Mutating a helical minibinder against a CENP-V/GFA domain protein

The target is a CENP-V/GFA domain-containing protein from Pseudomonadota, and the starting design is a 68-residue minibinder.

Target sequence: MSIKTGHCLCGSVSYEISSPSVFSITCHCTDCQKASGSAFSINIGVPEESFNVTGDSLTKYADKGDSGLELRHYFCNKCGSPIFNEADAIPGLKIVKAGTLDDVSTFKPDTNIFCDSRMEWLTQSGKTTDFDKMPS

Starting design: SRRERANRAVRRAMRRLTRVVREGESDREFRRAFKRLVRVKAENAEYASPEVRPEFLKLVIDVYEKFK

A model of the two together, with the target as the first chain:
Amino acid sequence: MSIKTGHCLCGSVSYEISSPSVFSITCHCTDCQKASGSAFSINIGVPEESFNVTGDSLTKYADKGDSGLELRHYFCNKCGSPIFNEADAIPGLKIVKAGTLDDVSTFKPDTNIFCDSRMEWLTQSGKTTDFDKMPS
Amino acid sequence: SRRERANRAVRRAMRRLTRVVREGESDREFRRAFKRLVRVKAENAEYASPEVRPEFLKLVIDVYEKFK
């Protein structure tokens, strides 16, 4: 079993992951765009008990969905790096932001989830072949 | 085989969660079933067949969309 590690831009927040992920995905919805400041977020789902995070600058922003269930965004308040999320709708998972991993050389997201808000240039740039995994 | 046992374990946990959601059981029963599925999936990640992964992910996304 290999342990994965990660840290925020400034190093104040760090974490360890001690189990295989249960999914790795990109998400193109507008909330993910705003939360990441990017065209999409890259998300690794791991069992909550396998994720250990430390750092005094770790801070959360809690949001409620239409159901009233909470989505909590955790980030470093020194450098702003988003670190992981928790969602009550899918309990028992830590949803880690892959850009904070220390070693990304073997990381490959399994699936792109389509949201109505996917940026058009991602499909029109032409250099990357994406297989459409649209809802069907 | 080890693969077959892994596939059965993950799929059983998926069926349990599907039933709990369909029947509208309590929030406690939902959280318990979901957490069990997550643990079983992670424990069997090495041995379960590749086709189990998209089945698992679809269920997770469906649950998230339903309750977000």

The binder lays its second and third helices against the target's strands and loops. On helix 2, Phe30, Arg31, Phe34 and Val38 cover a nonpolar patch formed by target Pro47, Ile90, Pro91 and Leu93, and Lys35 pairs with target Glu48. On helix 3, Phe56, Leu57, Ile61 and Tyr64 meet target Val22, Phe23, Ile25, Ala87, Ile90, Thr111 and Ile113. The binder's C-terminus hydrogen bonds to target Asp66 and Ser67.

All structures and outcomes here are computed predictions, plausible but untested by experiment. Each design mutates the current lead, the best binder so far, and is compared with it.

1. Arg39Tyr + Ala42Ile + Tyr64Phe. Arg39 has no steady partner, Ala42 rests on target Pro47, and Tyr64 lies against target Ala87 and Ile90. The design scores far below the starting sequence. Tyr39 reaches target Pro47 and hydrogen bonds to Glu49, Ile42 adds target Val22, and Phe64 keeps the tyrosine's partners. However, binder Lys35, Lys41 and Leu57 each lose a contact, so the added bulk may shift the helices.

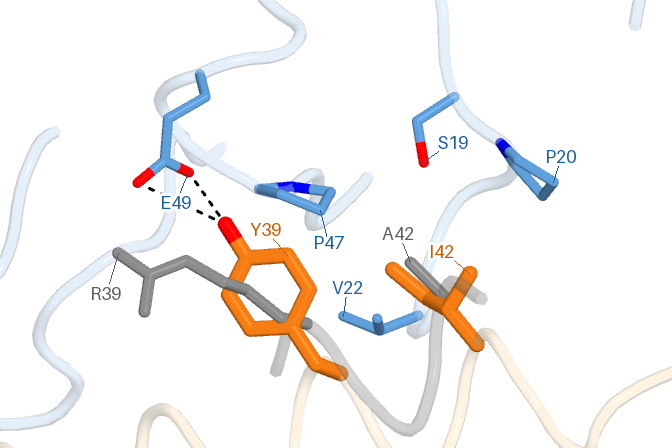
Ala42Ile and Arg39Tyr near target Val22, Pro47 and Glu49, with old side chains in gray, new ones in orange and target residues in blue. Here and below, any dashes link polar atoms that lie close in one sampled model; only those that persist from model to model count as bonds in the text.

2. Glu65Met. Glu65, on helix 3, makes no lasting contact with the target. The modelled interface improves, and this design becomes the current lead. Met65 settles against target Phe114. A flexible, nonpolar side chain suits an aromatic ring better than a carboxylate does, which probably explains the gain.

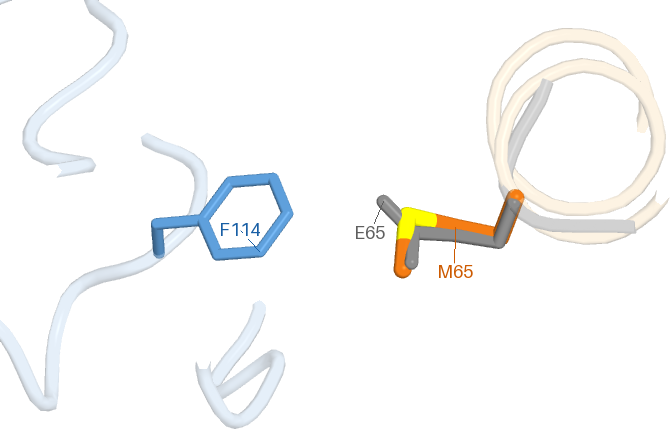
Glu65Met beside target Phe114.

3. Phe34Met + Val38Trp + Lys68Asn. Phe34 covers target Ile90, Pro91 and Leu93, Val38 touches target Pro47 and Leu93, and Lys68 hydrogen bonds through the backbone to target Asp66 and Ser67. The score is essentially unchanged, and the lead stays. Trp38 spreads to target Val22 and Gly92 and bonds to the Pro91 backbone. Meanwhile Met34 loses target Leu93, Asn68 only grazes its loop, and Met65 leaves target Phe114. Gains and losses may cancel.

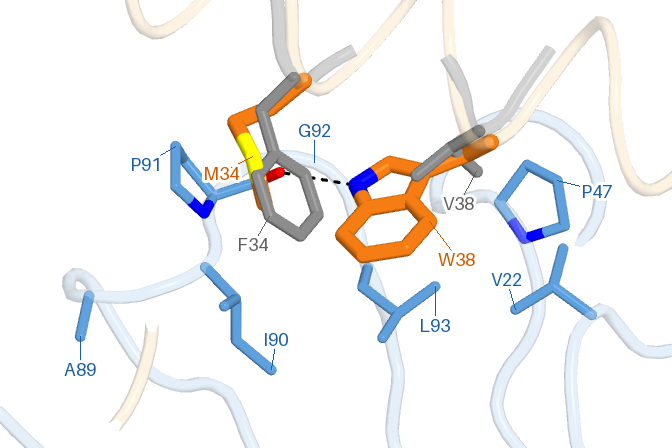
Val38Trp and Phe34Met with target Val22, Pro47, Ile90, Pro91 and Leu93.

4. Arg31Glu + Arg53Met + Phe56Met. Arg31 leans on target Pro91, Arg53 forms a salt bridge with target Asp110, and Phe56 contacts target Val22. The calculation strongly disfavors this combination. Glu31 and Met56 retain the old partners, but Met53 cannot form the salt bridge. That loss could contribute, as could removing the ring at 56 or placing a negative charge near target Asp88.

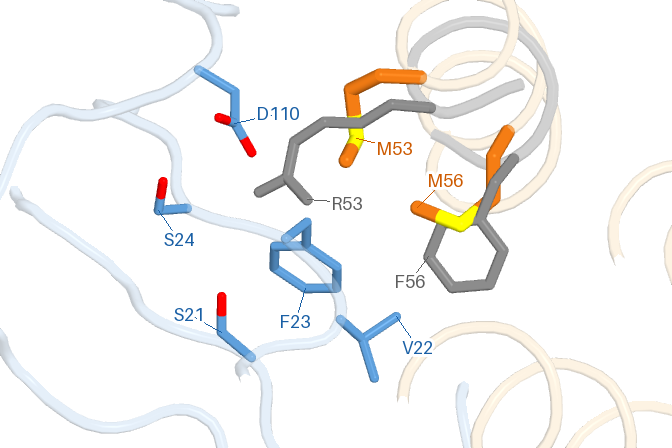
Arg53Met and Phe56Met near target Val22, Phe23 and Asp110.

5. Lys41Met + Ala45Val + Pro54Arg. On helix 2, Lys41 touches target Val22 and Ala45 touches target Pro20, while Pro54 on helix 3 has no regular partner. The design is superior by the score and becomes the current lead, with Met65 retained. Met41 and Val45 keep the same partners, and Arg54 gains none. Greater nonpolar character may suit the target's valine and proline, and removing a proline may steady helix 3, but the contributions cannot be separated.

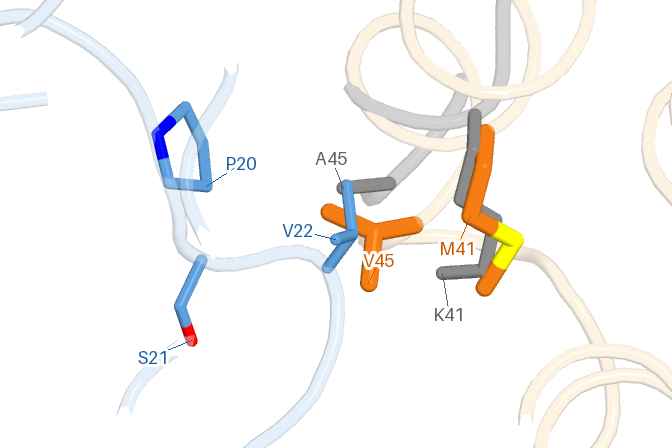
Ala45Val and Lys41Met beside target Pro20, Ser21 and Val22.

6. Leu57Phe. Leu57 sits against target Phe23, Ile25 and Thr111. The mutant scores level with the current lead, so leucine stays. Phe57 keeps those partners and extends to target Ile113 and Pro135. This nonpolar site appears to have room for a ring, although the wider reach brings no predicted benefit.

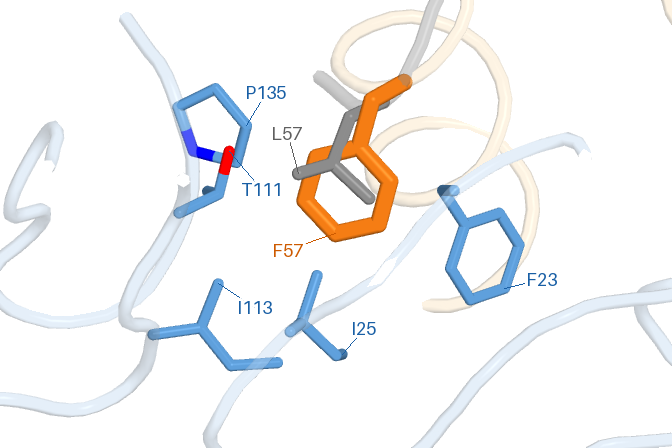
Leu57Phe among target Phe23, Ile25, Thr111, Ile113 and Pro135.

7. Arg31His. Arg31 lies against target Pro91. Little change in affinity is expected, and the mutation is not kept. His31 rests on the same proline, suggesting that this contact does not require arginine's length or full positive charge.

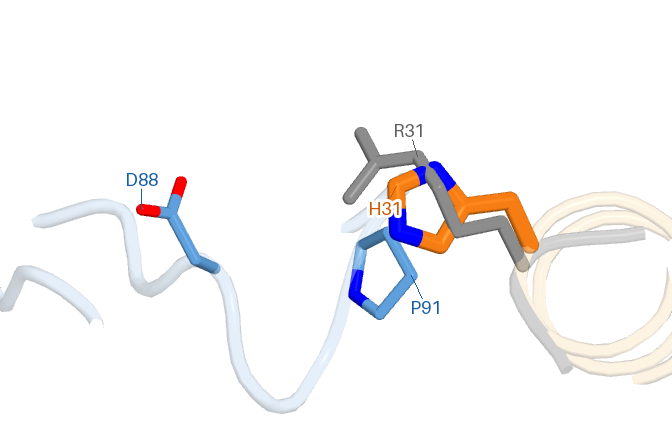
Arg31His near target Asp88 and Pro91.

8. Phe56Trp. Phe56 contacts target Val22 from helix 3. The calculation has no clear preference, and the lead is unchanged. Trp56 holds that contact and also reaches target Phe23. Either aromatic side chain seems to cover this strand adequately.

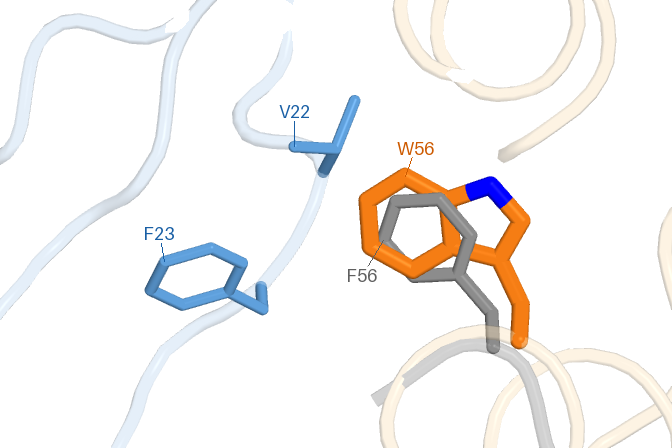
Phe56Trp beside target Val22 and Phe23.

9. Phe30His. Phe30, on helix 2, touches target Pro91. The design scores about the same as the current lead and is set aside. His30 leaves the proline and only brushes target Ala89, with which binder Phe67 also loses contact. These peripheral contacts apparently contribute little.

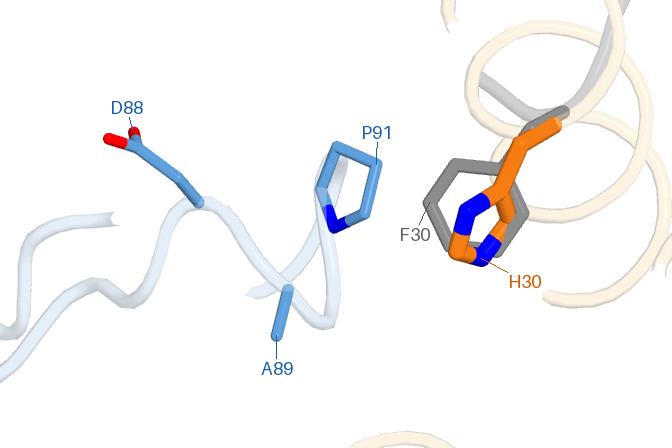
Phe30His near target Asp88, Ala89 and Pro91.

10. Arg53Lys. In the current lead, Arg53 no longer holds its salt bridge and only skims target Asp110. The modelled interface neither improves nor deteriorates, so arginine remains. Lys53 has no steady partner, while binder Asp62 picks up target Met134. There was probably little interaction left to lose at 53.

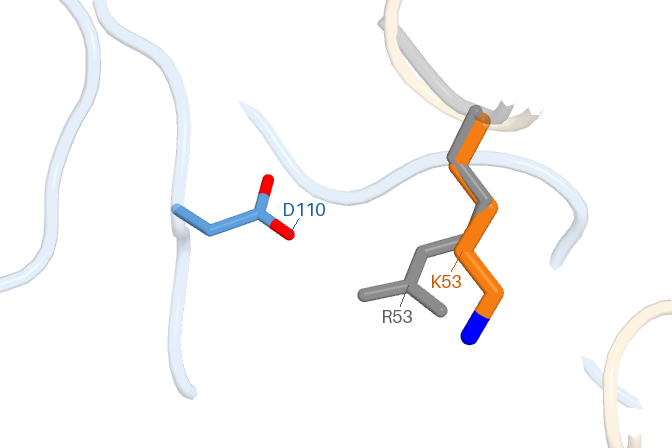
Arg53Lys near target Asp110.

11. Lys35Leu + Met41Leu + Lys68Glu. Lys35 forms a salt bridge with target Glu48 and lies along Pro91 and Gly92. Met41 touches target Val22, and the Lys68 backbone bonds to target Ser67. These mutations are expected to reduce affinity greatly. Leu35 retains only target Pro91, Leu41 keeps target Val22, and Glu68 loses the hydrogen bond. Since Asn68 also lost that bond in design 3 without a net penalty, the broken salt bridge is a likelier cause, though a negative charge near target Asp66 may add to it.

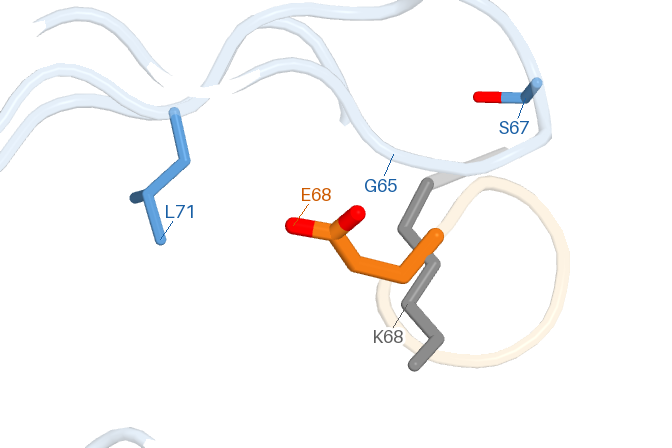
Lys68Glu near target Gly65, Ser67 and Leu71.

12. Phe67Tyr. Near the end of helix 3, Phe67 rests on target Ala89 and makes a backbone hydrogen bond to target Ser67. The two designs are comparable by the score, and phenylalanine is retained. Tyr67 preserves both interactions. Its hydroxyl finds no partner, so it presumably adds little.

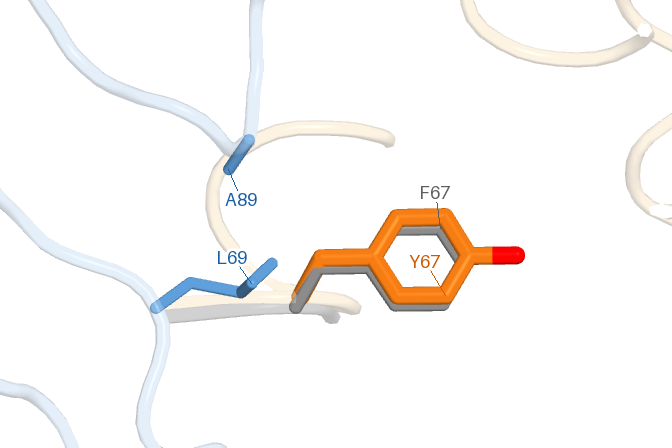
Phe67Tyr with target Leu69 and Ala89.

13. Phe34Ile. Phe34 spans target Ile90, Pro91 and Leu93. The score hardly moves, and the lead stands. Ile34 keeps the first two partners but falls short of target Leu93, while binder Val63 gains target Ile90. A smaller nonpolar residue seems sufficient, perhaps because Val63 compensates.

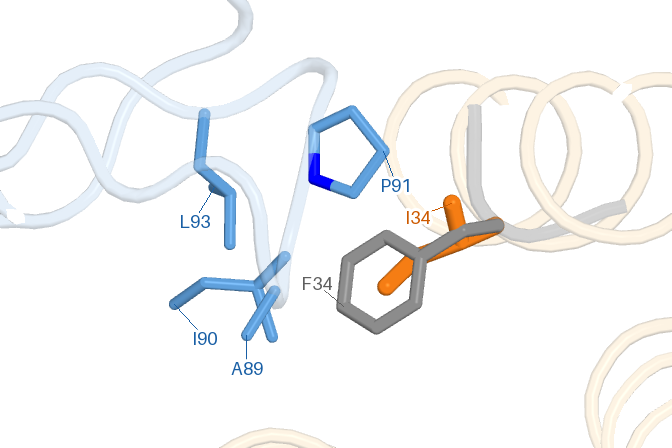
Phe34Ile against target Ile90, Pro91 and Leu93.

14. Phe34Met + Met41Gln + Leu57Ile. Phe34 covers target Ile90, Pro91 and Leu93, Met41 meets target Val22, and Leu57 meets target Phe23, Ile25 and Thr111. The result is on a par with the current lead and is not carried forward. Met34 gives up target Leu93, and binder Val63 again reaches target Ile90. Gln41 maintains its contact, while Ile57 keeps target Phe23 but trades its other partners for Asp110. The tolerance of glutamine suggests that position 41 need not be strictly nonpolar.

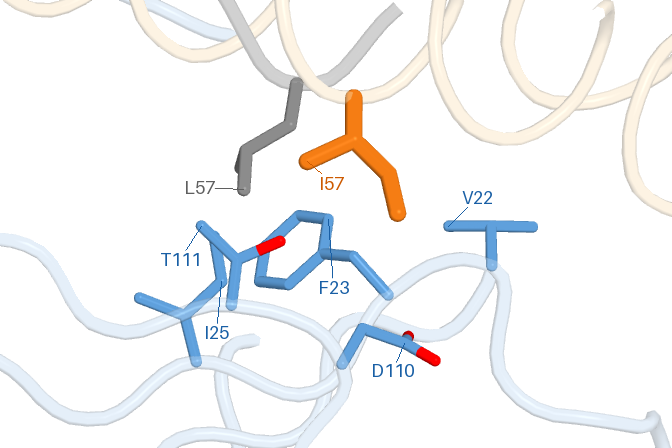
Leu57Ile with target Phe23, Ile25, Asp110 and Thr111.

15. Phe30Arg + Phe34Tyr + Phe56Leu. Phe30 touches target Pro91, Phe34 covers target Ile90, Pro91 and Leu93, and Phe56 touches target Val22. The modelled interface deteriorates sharply. Arg30 hydrogen bonds to the backbone of target Asp88 and Ala89, and Tyr34 and Leu56 keep the old partners, so the contacts do not explain the drop. Burying a hydroxyl at 34 may be costly, and, as in design 4, position 56 has lost its ring.

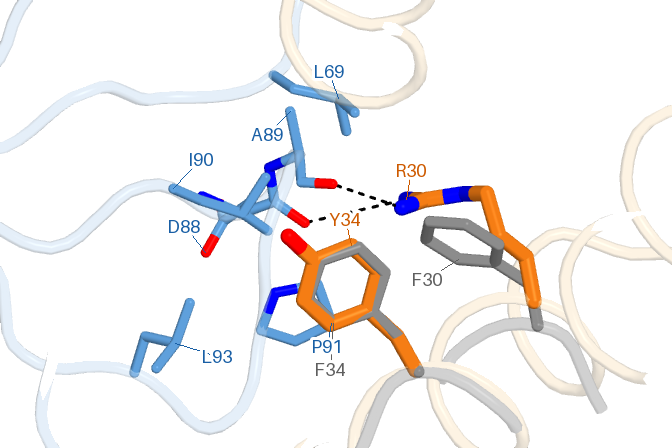
Phe34Tyr and Phe30Arg with target Asp88, Ala89, Ile90, Pro91 and Leu93.

16. Met41Leu + Ala42Gly + Arg53Ala. Met41 contacts target Val22, Ala42 contacts target Pro47, and Arg53 is only loosely associated with target Asp110. This design is inferior by the score. Leu41 keeps its partner, Gly42 makes only glancing contact, and Ala53 has none that lasts. Glycine removes the methyl group facing the proline and tends to destabilize helices, making it a plausible but unproven cause.

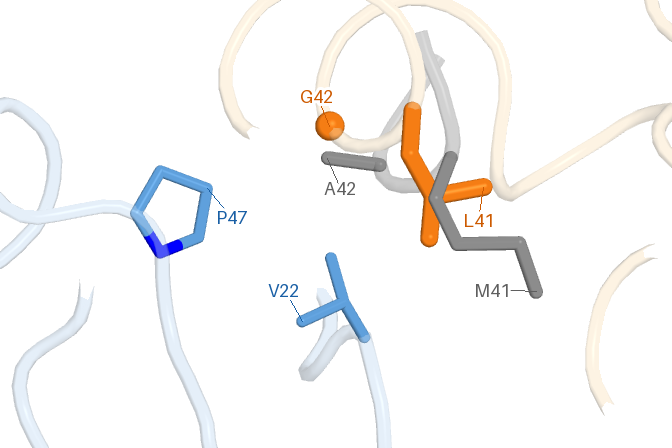
Ala42Gly and Met41Leu beside target Val22 and Pro47.

17. Lys35Leu + Val63Leu + Tyr64Asp. Lys35 pairs with target Glu48 beside Pro91 and Gly92, Val63 grazes target Ala89, and Tyr64 covers target Ala87 and Ile90. The design falls far below the current lead in score. Leu35 touches only target Gly92, Leu63 remains marginal, and Asp64 loses target Ala87. Binder Arg39 forms a salt bridge with target Glu49, but this is apparently too little to offset losing the Lys35 pair and setting a carboxylate against nonpolar surface.

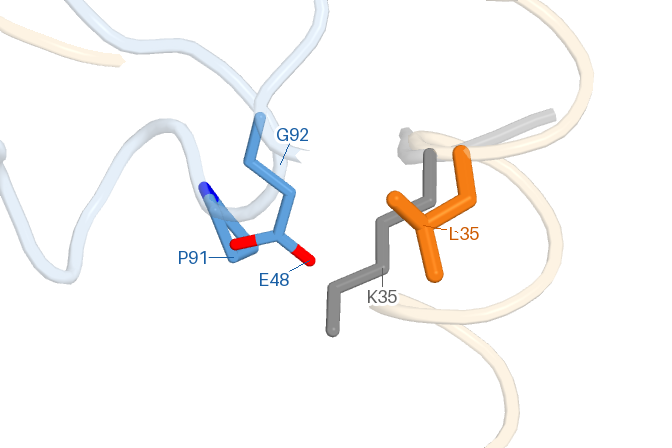
Lys35Leu with target Glu48, Pro91 and Gly92.

18. Lys35Tyr + Leu57Tyr + Val60Ser. Lys35 makes the salt bridge to target Glu48, Leu57 lies on target Phe23, Ile25 and Thr111, and Val60 touches target Ile90. A large reduction in affinity is expected. Tyr35 stays against target Pro91 and Gly92 without the charge pair, and binder Arg39 again pairs with target Glu49. Tyr57 hydrogen bonds to target Asp110 and the Ser24 backbone but leaves Ile25, while Ser60 scarcely reaches target Ile90. The new polar bonds probably cannot repay the lost salt bridge and nonpolar contact.

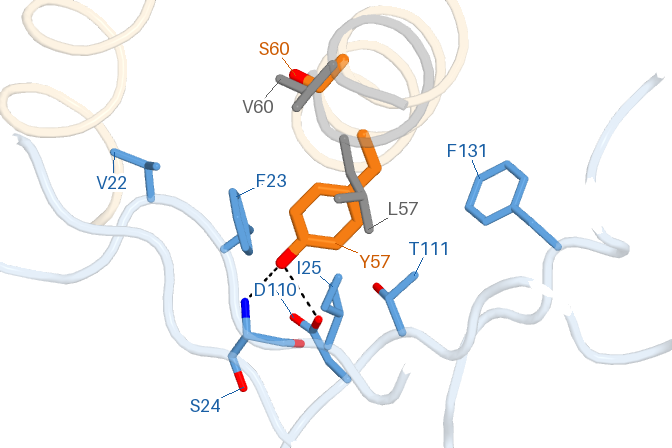
Leu57Tyr and Val60Ser with target Phe23, Ser24, Ile25, Asp110 and Thr111.

19. Leu57Asn + Val60Leu + Tyr64His. Along one face of helix 3, Leu57 meets target Phe23, Ile25 and Thr111, Val60 meets target Ile90, and Tyr64 meets target Ala87 and Ile90. The combination is heavily disfavored by the calculation. Asn57 and His64 make only faint contact, Leu60 switches to target Phe23, and binder Phe34 loses target Leu93. Smaller, more polar residues at 57 and 64 likely leave the target's nonpolar surface poorly covered.

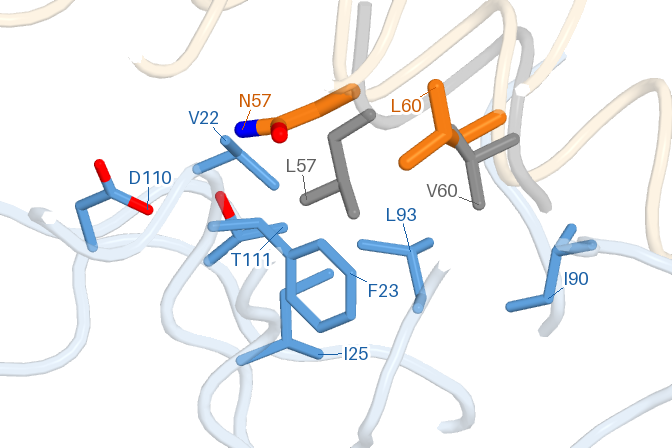
Leu57Asn and Val60Leu with target Phe23, Ile25, Ile90, Leu93 and Thr111.

The best binder overall is design 5, which carries Lys41Met + Ala45Val + Pro54Arg + Glu65Met. It scores far above the starting design, and its interface is predicted with confidence.

Final design: SRRERANRAVRRAMRRLTRVVREGESDREFRRAFKRLVRVMAENVEYASPEVRREFLKLVIDVYMKFK

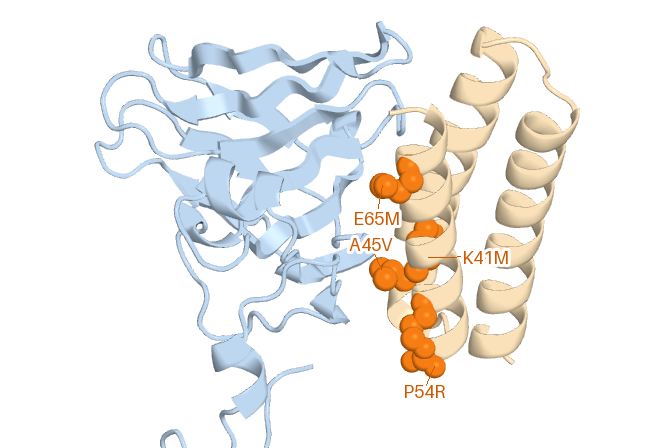
The final complex, with the target in pale blue, the binder in pale orange and side chains that differ from the start as orange spheres.

Against this target, the predictions favor broad nonpolar coverage from two helices, together with a salt bridge. On helix 2, binder position 34 takes Phe, Ile or Met against target Ile90 and Pro91, with Val38 and a small Ala42 facing target Pro47. Lys35 is best kept opposite target Glu48, since every design replacing it scores far lower, although each has other mutations too. Met41 and Val45, beside target Val22 and Pro20, are favored as a set with Arg54.

On helix 3, the calculation favors Phe or Trp at 56, Leu, Phe or Ile at 57, Val at 60 and Tyr at 64. Even phenylalanine at 64 appears only in a much poorer design. Methionine at 65 is the one mutation shown to improve the score alone, although its contact with target Phe114 is not a steady feature of the final model. Binder positions 30, 31, 53 and 67 each tolerate a fairly similar residue.

On the evidence of combined mutations, the predictions argue against removing Lys35 or the ring at 56, placing polar residues at 34, 57 or 60, shrinking Tyr64, and using glycine or a bulky residue at 42. Extra contacts and hydrogen bonds do not in themselves raise predicted affinity, so the existing nonpolar fit and salt bridge should be preserved first.